Side-chain swaps in a minibinder against a DUF721 domain-containing protein

The target was a DUF721 domain-containing protein from candidate phyla bacteria.

Target sequence: MWDSIQNLLPKAAGKYNFAKALKAIEICKQYKKIAGETLPPAAAESTFPKSYKDAVLTLGALNSAWAQQLQMNKHRIHRALAEKFGSRAIKKIKIEITENMPGEHHAENTEI

Starting binder sequence: PSPADRRRVAEIRRLFRELERLAGSPLSSDETARTVAAMIAAAARIFELESQLPPPLQDAVRRRRRRLSERYGHLDFVLDVGYRAYLRQ

Predicted complex (target, then binder):
Amino acid sequence: MWDSIQNLLPKAAGKYNFAKALKAIEICKQYKKIAGETLPPAAAESTFPKSYKDAVLTLGALNSAWAQQLQMNKHRIHRALAEKFGSRAIKKIKIEITENMPGEHHAENTEI
Amino acid sequence: PSPADRRRVAEIRRLFRELERLAGSPLSSDETARTVAAMIAAAARIFELESQLPPPLQDAVRRRRRRLSERYGHLDFVLDVGYRAYLRQ
Repeated sequence: MWDSIQNLLPKAAGKYNFAKALKAIEICKQYKKIAGETLPPAAAESTFPKSYKDAVLTLGALNSAWAQQLQMNKHRIHRALAEKFGSRAIKKIKIEITENMPGEHHAENTEI
Repeated sequence: PSPADRRRVAEIRRLFRELERLAGSPLSSDETARTVAAMIAAAARIFELESQLPPPLQDAVRRRRRRLSERYGHLDFVLDVGYRAYLRQ
């Protein structure tokens, strides 16, 4: 894998840091799959993987109702992820309310 | 802003849109590694272009990057690897 991918990366990118980025993304993609398979569609669409760091998966919810839905399903989600990635991959699931969607644009001179 | 600054901002916007597209894409396991590599390359390019902008525009790029990380927190690893790659080139 590394050998075939190395040519797509900037020369200075390291194998260890690439592997950490890949693992984080795979866990977050697996969350999206689990949510689509086990949660009501509205809940799956209103929650998202926010980060994965130090074996802590942080999930975002658009409001308190969806955050409560995640809380009620937390053990099921954790078990499904542990089945795929091993029992040590996720030590804790944190749930946060994120009321503002990323990407909302405001017309300011300095915004990109 | 100079014509060069406008071109750099336009390319930075394109690269951020590409990062968003890749971060949200439902890809197979085989395609995920290529996707992560593409995102790292895009991130490194963003940092390179950002370094050539005047401070107010650098601040705007930093704010956009923060918004992206808030939506797709797993991108923090991609951005970190991209930044390290940019520093070493």

All structures and effects of sequence changes described here were predicted by computer, not measured.

Introducing I12L+G73L into the binder left its predicted affinity about the same. Both swaps placed leucine in a helix, the first and fourth respectively. Neither the starting design nor this variant docked reliably, so there were no contacts to compare, and the starting design remained the current lead.

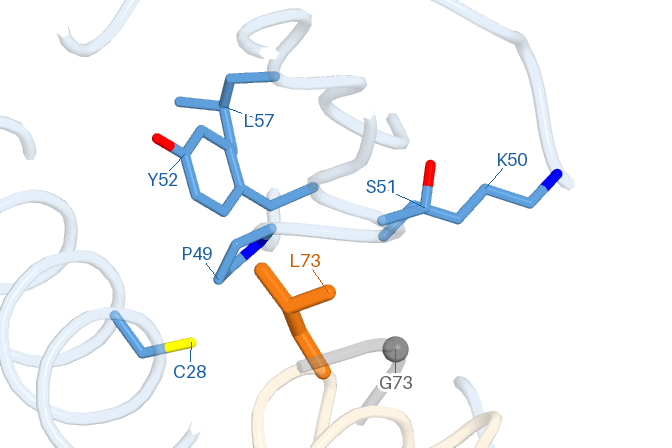
G73L near target C28, P49, K50 and Y52, with the old side chain gray, the new one orange and target residues blue, as in all close-ups. Only one of the repeated predictions is pictured each time, with dashes for its possible hydrogen bonds; only those that persist from model to model count as bonds in the text.

Next came R67K+A85L, which hurt predicted binding. The pair kept a positive charge in helix 3 and added hydrophobic bulk to helix 4. With the binder's placement still uncertain, no contact could explain the decline, and both swaps were dropped.

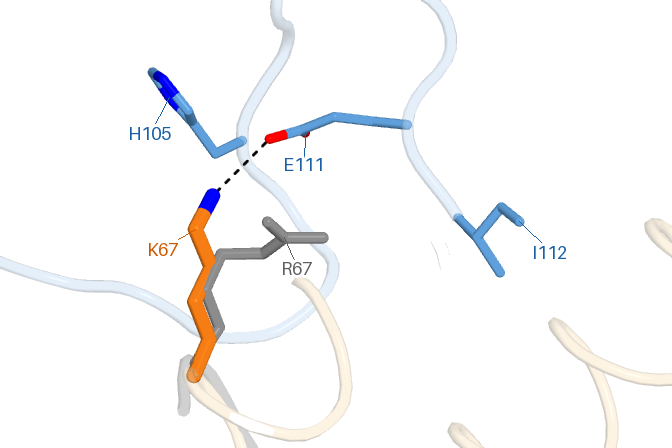
R67K near target H105, E111 and I112.

Predicted binding after S28P+A44E was weaker. Proline restricts a loop's backbone, and glutamate brought a charge to helix 2, but without a settled complex neither could be blamed. The current lead stood.

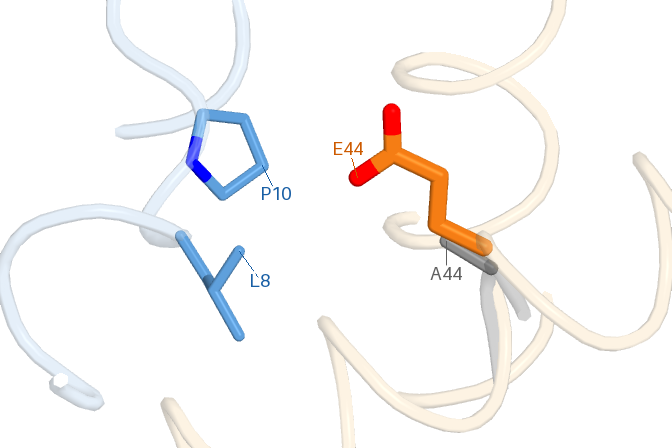
A44E near target L8 and P10.

With V36I+A41F+Y72F, predicted binding went down. Two swaps enlarged side chains in helix 2, and the third removed a hydroxyl from the loop before helix 4. The added hydrophobicity produced no defined binding mode, and the variant was discarded.

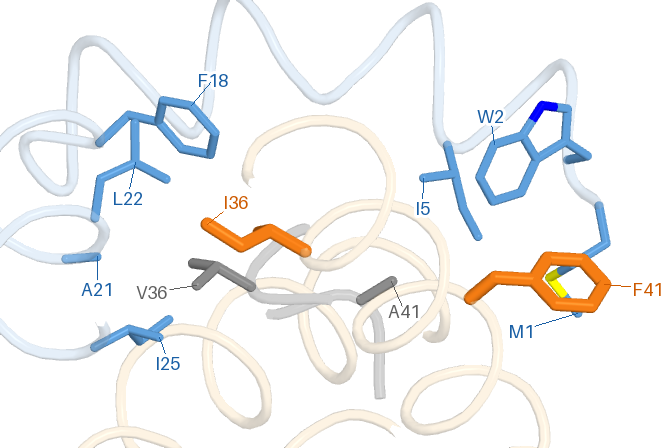
V36I and A41F near target M1, W2, I5, F18, L22 and I25.

Introduced into this binder, E70R+F77P was a large improvement for predicted binding. A well-defined complex emerged, with binder P77 in helix 4 resting against target A21 and A24, while binder R70 in helix 3 only grazed target P102. A compact proline may let the binder approach those small alanines more closely than phenylalanine could, though the charge reversal might also have contributed. This variant became the current lead.

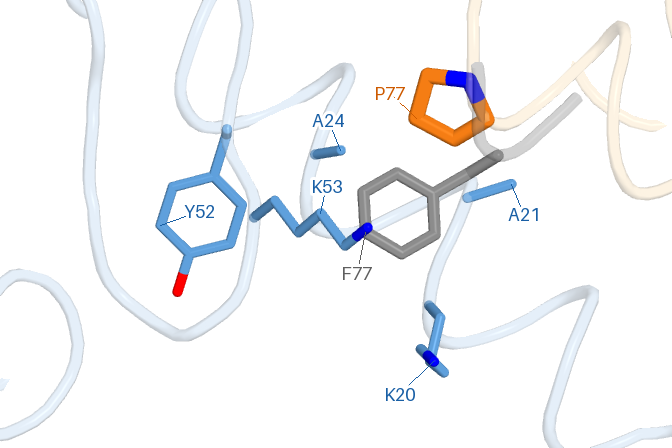
F77P near target K20, A21, A24, Y52 and K53.

Introducing T32L+P77W sharply lowered predicted affinity, and the complex lost its definition. Binder T32 in helix 2 had contacted target L22 and hydrogen-bonded to target K29, a bond that leucine's side chain cannot make. Tryptophan returned a large aromatic ring to the spot facing target A21 and A24. Either could have been responsible, and neither was kept.

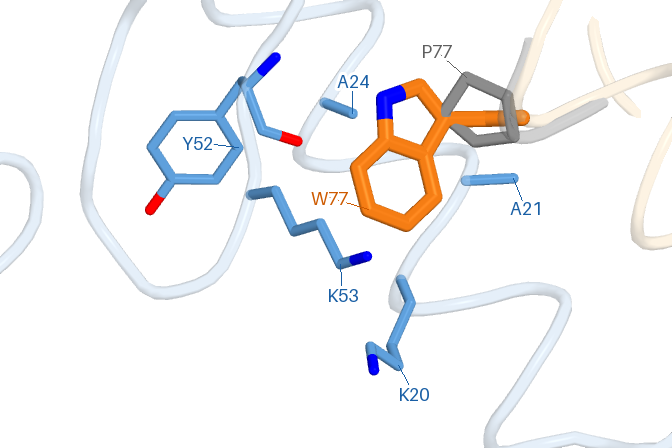
P77W near target K20, A21, A24, Y52 and K53.

The pair A33S+V61Y hurt predicted binding and was dropped. Binder S33 still met target I5, as alanine had, but binder Y61 in helix 3 lost valine's light touch on target I112. The binder also shifted, separating its V9 and R64 from target I112 and breaking the salt bridge from its R67 to target E111. Loosening this hold on the target's tail plausibly accounted for the decline.

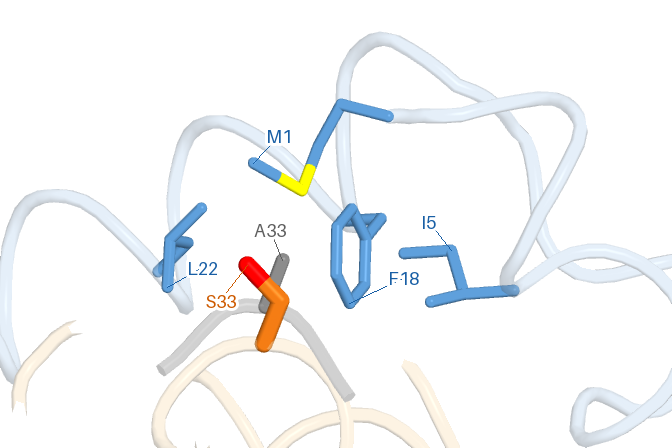
A33S near target M1, I5, F18 and L22.

Predicted binding after A44I+V78Y was much weaker, with no dependable placement left. Binder A44 had only brushed target P10, whereas binder V78 in helix 4 had sat against target I25. Both replacements were larger, and tyrosine may have overfilled a contact suited to valine. The current lead was retained.

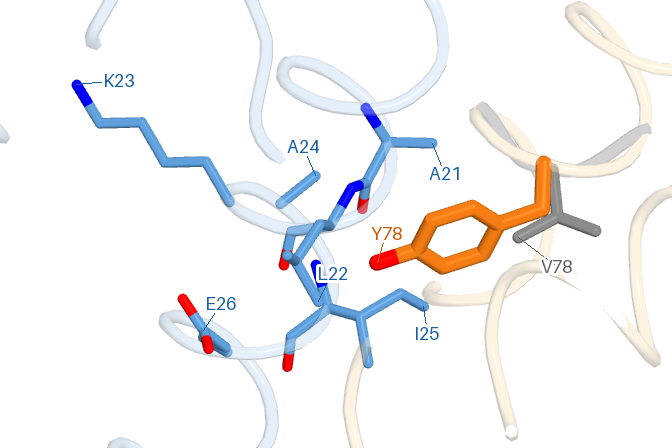
V78Y, laid onto the earlier design's pose, near target A21, L22, A24 and I25.

With R34Y+A37I, predicted binding fell steeply and the docking became uncertain. In helix 2, binder R34 had lain against target I5 and L8, and binder A37 against target L8 and L9. Although that surface is hydrophobic, a rigid ring and a branched side chain may have been too bulky to fit it. Both were discarded.

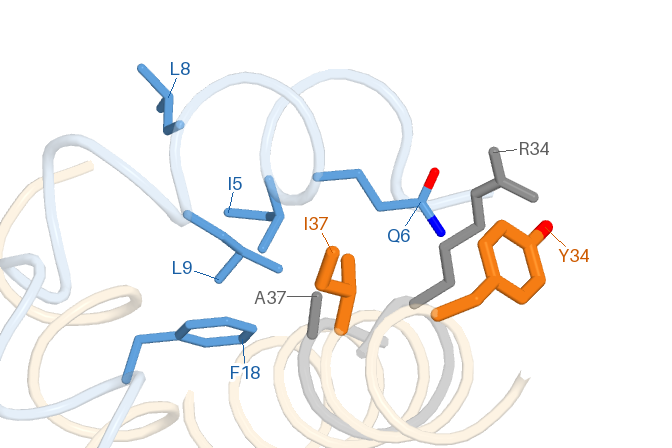
R34Y and A37I near target I5, Q6, L8, L9 and F18.

Introduced into the current lead, R34A+A44G was a major setback for predicted binding, again leaving no reliable complex. Alanine removed the long arginine side chain that had reached target I5 and L8, while glycine, near target P10, may have destabilized helix 2. Smaller residues at these positions fared as poorly as the larger ones had, and were not kept.

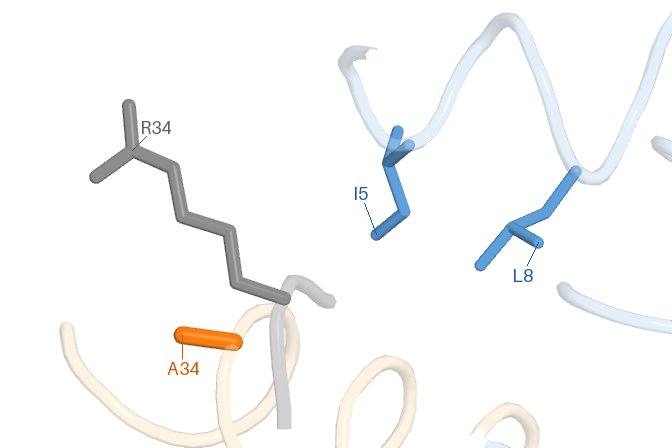
R34A near target I5 and L8.

Introducing E31D+R88A raised predicted affinity. The binder's loop position 31 made no lasting target contact with either acid. Near the end of helix 4, binder R88 had leaned on target A12, which alanine merely skimmed. These contacts did not explain the gain, but the variant became the current lead.

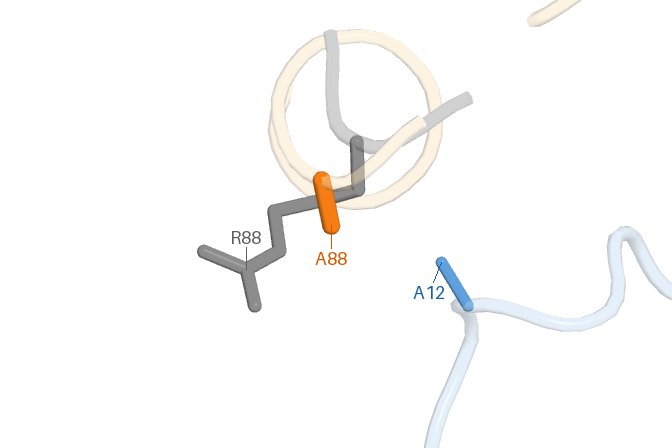
R88A near target A12.

The combination P26V+A37G+H74Y helped predicted binding. Binder V26 lightly reached target I25 and K29 from a loop where proline had made no steady contact. Binder G37 traded alanine's firmer packing for glancing contacts with target I5, L8, L9 and F18. In helix 4, binder Y74 preserved histidine's backbone hydrogen bond with target K50 but leaned on target P102 instead of C28, an aromatic ring being a good partner for proline. Elsewhere, binder R64 gained a salt bridge to target E108, while a few contacts faded, including binder P77 with target A21. No single swap could be credited, and all three entered the current lead.

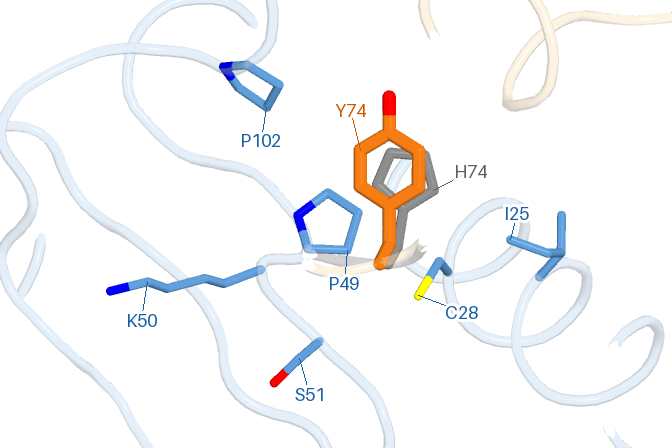
H74Y near target I25, C28, P49, K50, S51 and P102.

Predicted binding after A60L+R67H was about the same. In helix 3, binder L60 extended alanine's contact with target I112 to E111. Binder H67 lay against target E108 and T110 but lacked arginine's hydrogen bond to T110. Binder R71 gained a backbone hydrogen bond with target G103, while binder R64 lost its salt bridge. The gains and losses may have cancelled, and the current lead stayed.

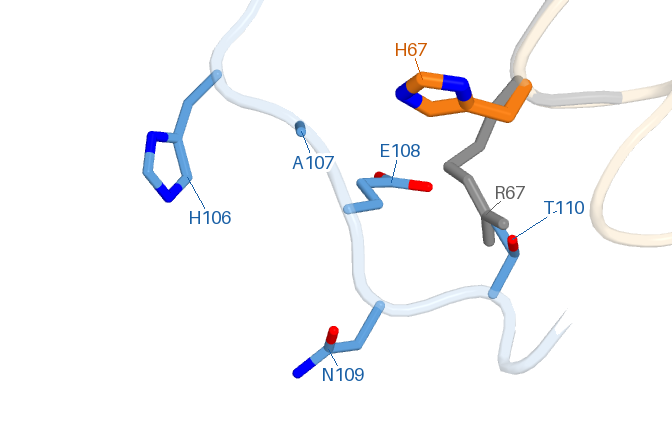
R67H near target H106, A107, E108, N109 and T110.

With R34K+L75W, predicted binding stayed roughly level. Binder K34 maintained the contact with target L8, suggesting that a long, flexible, positive side chain suited a place where tyrosine and alanine had accompanied large declines. Binder W75 in helix 4 gave up leucine's marginal contact with target I25, so its bulk added no steady contact. Neither swap was carried forward.

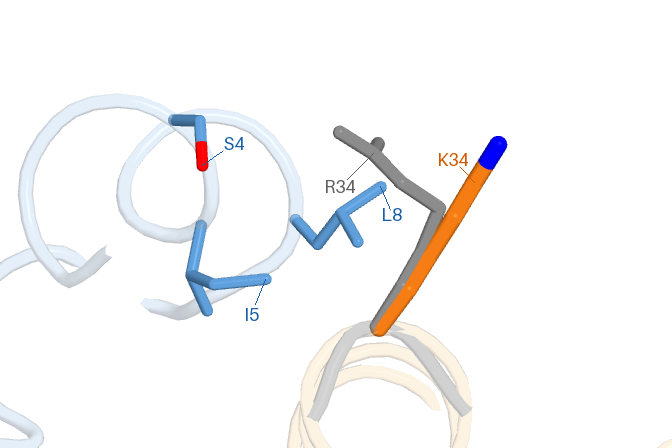
R34K near target S4, I5 and L8.

Introduced into the current lead, V36Y+A44W+G73W was a severe setback for predicted binding, and the binder no longer docked consistently. Binder V36 had nestled among target F18, L22 and I25, where tyrosine was probably too large. The tryptophans replaced small residues that had just skimmed target P10 (from binder position 44) and K50 and S51 (from position 73). Crowding was possible at any of these sites, and the variant was dropped.

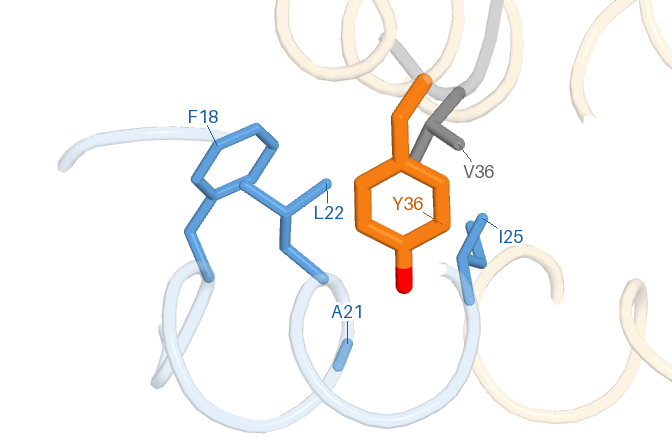
V36Y near target F18, A21, L22 and I25.

Introducing G37P+A85E lowered predicted affinity. Binder P37 lost glycine's light contacts, and proline in mid-helix may have distorted helix 2, whose A33 and R34 also lost contact with target L22 and L8 respectively. Binder E85 left alanine's place against target P10 and A13 and met target F18, a poor partner for a charge. Both swaps were set aside.

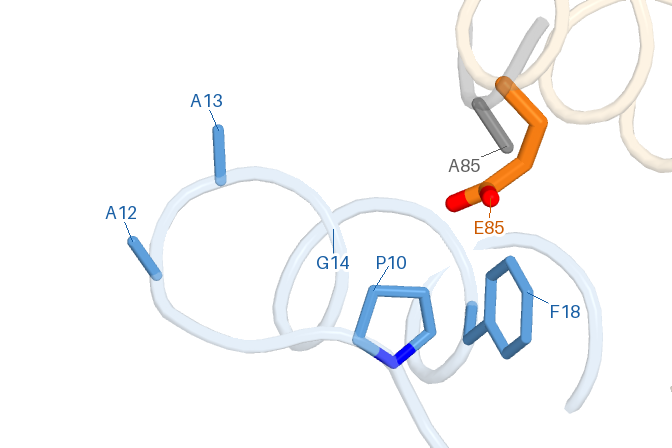
A85E near target P10, A12, A13, G14 and F18.

Then came R17D+G73P, which helped predicted binding. Position 17 in the binder's first helix had no consistent target contact before or after. Binder P73 sat against target K50, which glycine had only grazed, and binder R71 gained a backbone hydrogen bond with target G103, although binder R64 lost its salt bridge to target E108. Proline is well suited to the start of a helix and may have steadied this stretch, but an indirect effect of D17 could not be excluded. This variant became the current lead.

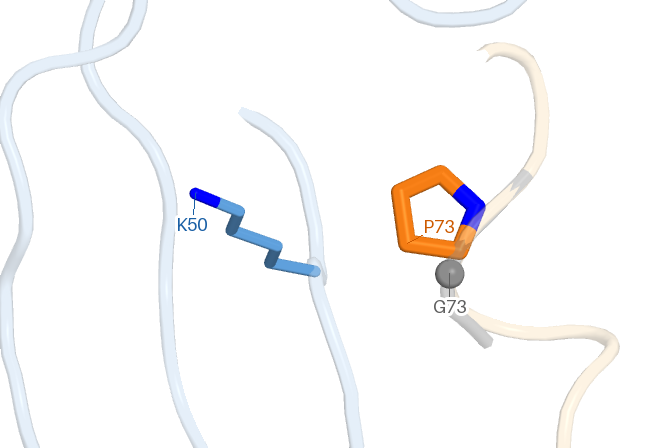
G73P near target K50.

Predicted binding after L27I+S29E+A60Q was far weaker. In the binder's loop, I27 kept leucine's contacts with target C28, K29 and K32 but lost P49. Binder E29 retained the backbone hydrogen bond to target K29, and binder Q60 still met target I112. Farther away, binder R34, V36 and V81 lost contact with target L8, L22 and A21 respectively. Isoleucine's different branching may have changed how the binder sat, though the local changes seemed small for such a drop. The current lead stood.

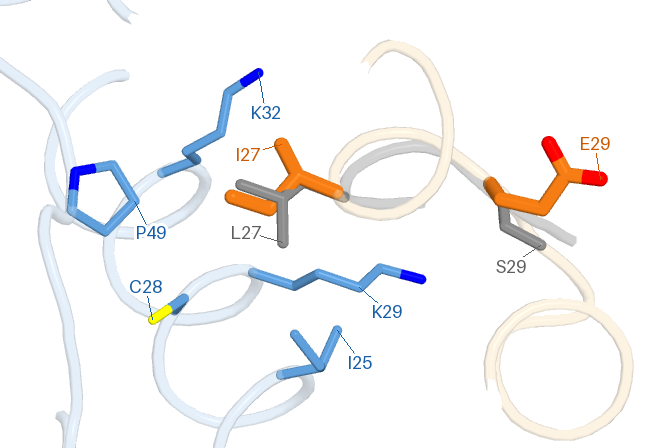
L27I and S29E near target I25, C28, K29, K32 and P49.

With V36A+Y74F+A85N, predicted binding went down. Binder A36 only skimmed target F18, L22 and I25, where valine had fitted closely and also reached A21. Binder F74 kept the backbone bond with target K50 but lost P102, and the polar binder N85 lost alanine's contacts with target P10 and A13. Each swap gave up packing, so the cost may have been shared, and none was kept.

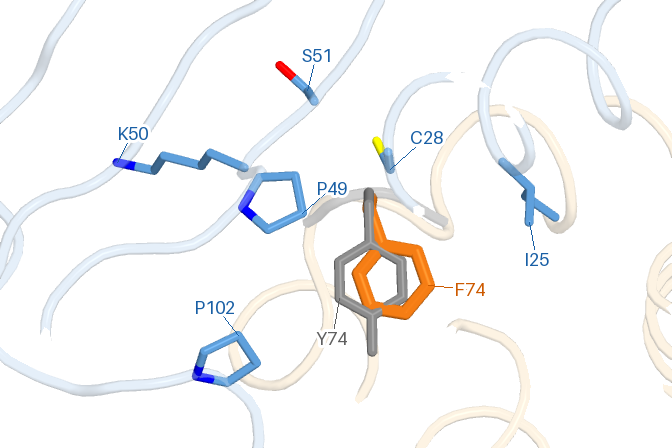
Y74F near target I25, C28, P49, K50, S51 and P102.

The best design overall carried R17D+P26V+E31D+A37G+E70R+G73P+H74Y+F77P+R88A. It formed a confidently modelled complex and was predicted to bind far better than the starting design.

Final binder sequence: PSPADRRRVAEIRRLFDELERLAGSVLSSDDTARTVGAMIAAAARIFELESQLPPPLQDAVRRRRRRLSRRYPYLDPVLDVGYRAYLAQ

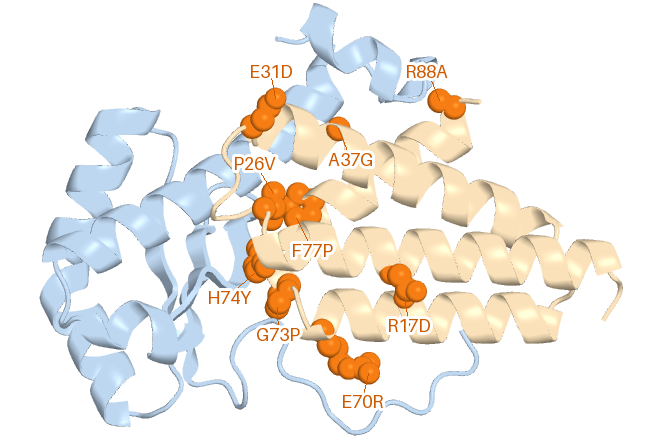
The whole final complex, with the target pale blue, the binder pale orange and the side chains that differ from the start as orange spheres.

Because the swaps always came in groups, the preferences at single positions remain inferences. Against the target's hydrophobic helical surface, the predictions favor closely fitted, modest side chains: binder V36 among target F18, A21, L22 and I25, I40 against L9 and F18, P77 against A24, V78 against I25, V81 against N17 and A21, and A85 against P10 and A13. They also favor glycine or alanine at binder position 37, and arginine or lysine at 34, reaching target L8.

Around target C28, K29 and P49, the predictions favor keeping binder L27 for packing and S29 and T32 for their hydrogen bonds to K29. Binder P73 and Y74 suit target K50, with the tyrosine ring also covering P102, while binder R71 bonds to target G103. At the target's tail, the favored arrangement surrounds I112 with binder V9, R13, F16, A60 and R64, and pairs the acidic E111 with binder R63.

The predictions argue against large aromatics at binder positions 36, 77 and 78, shrinking 34 or 36 to alanine, isoleucine or proline at 37, polar residues at 85, and any replacement of the alanines tried at 44. Overall, they favor compact packing and preserved hydrogen bonds over added hydrophobic bulk.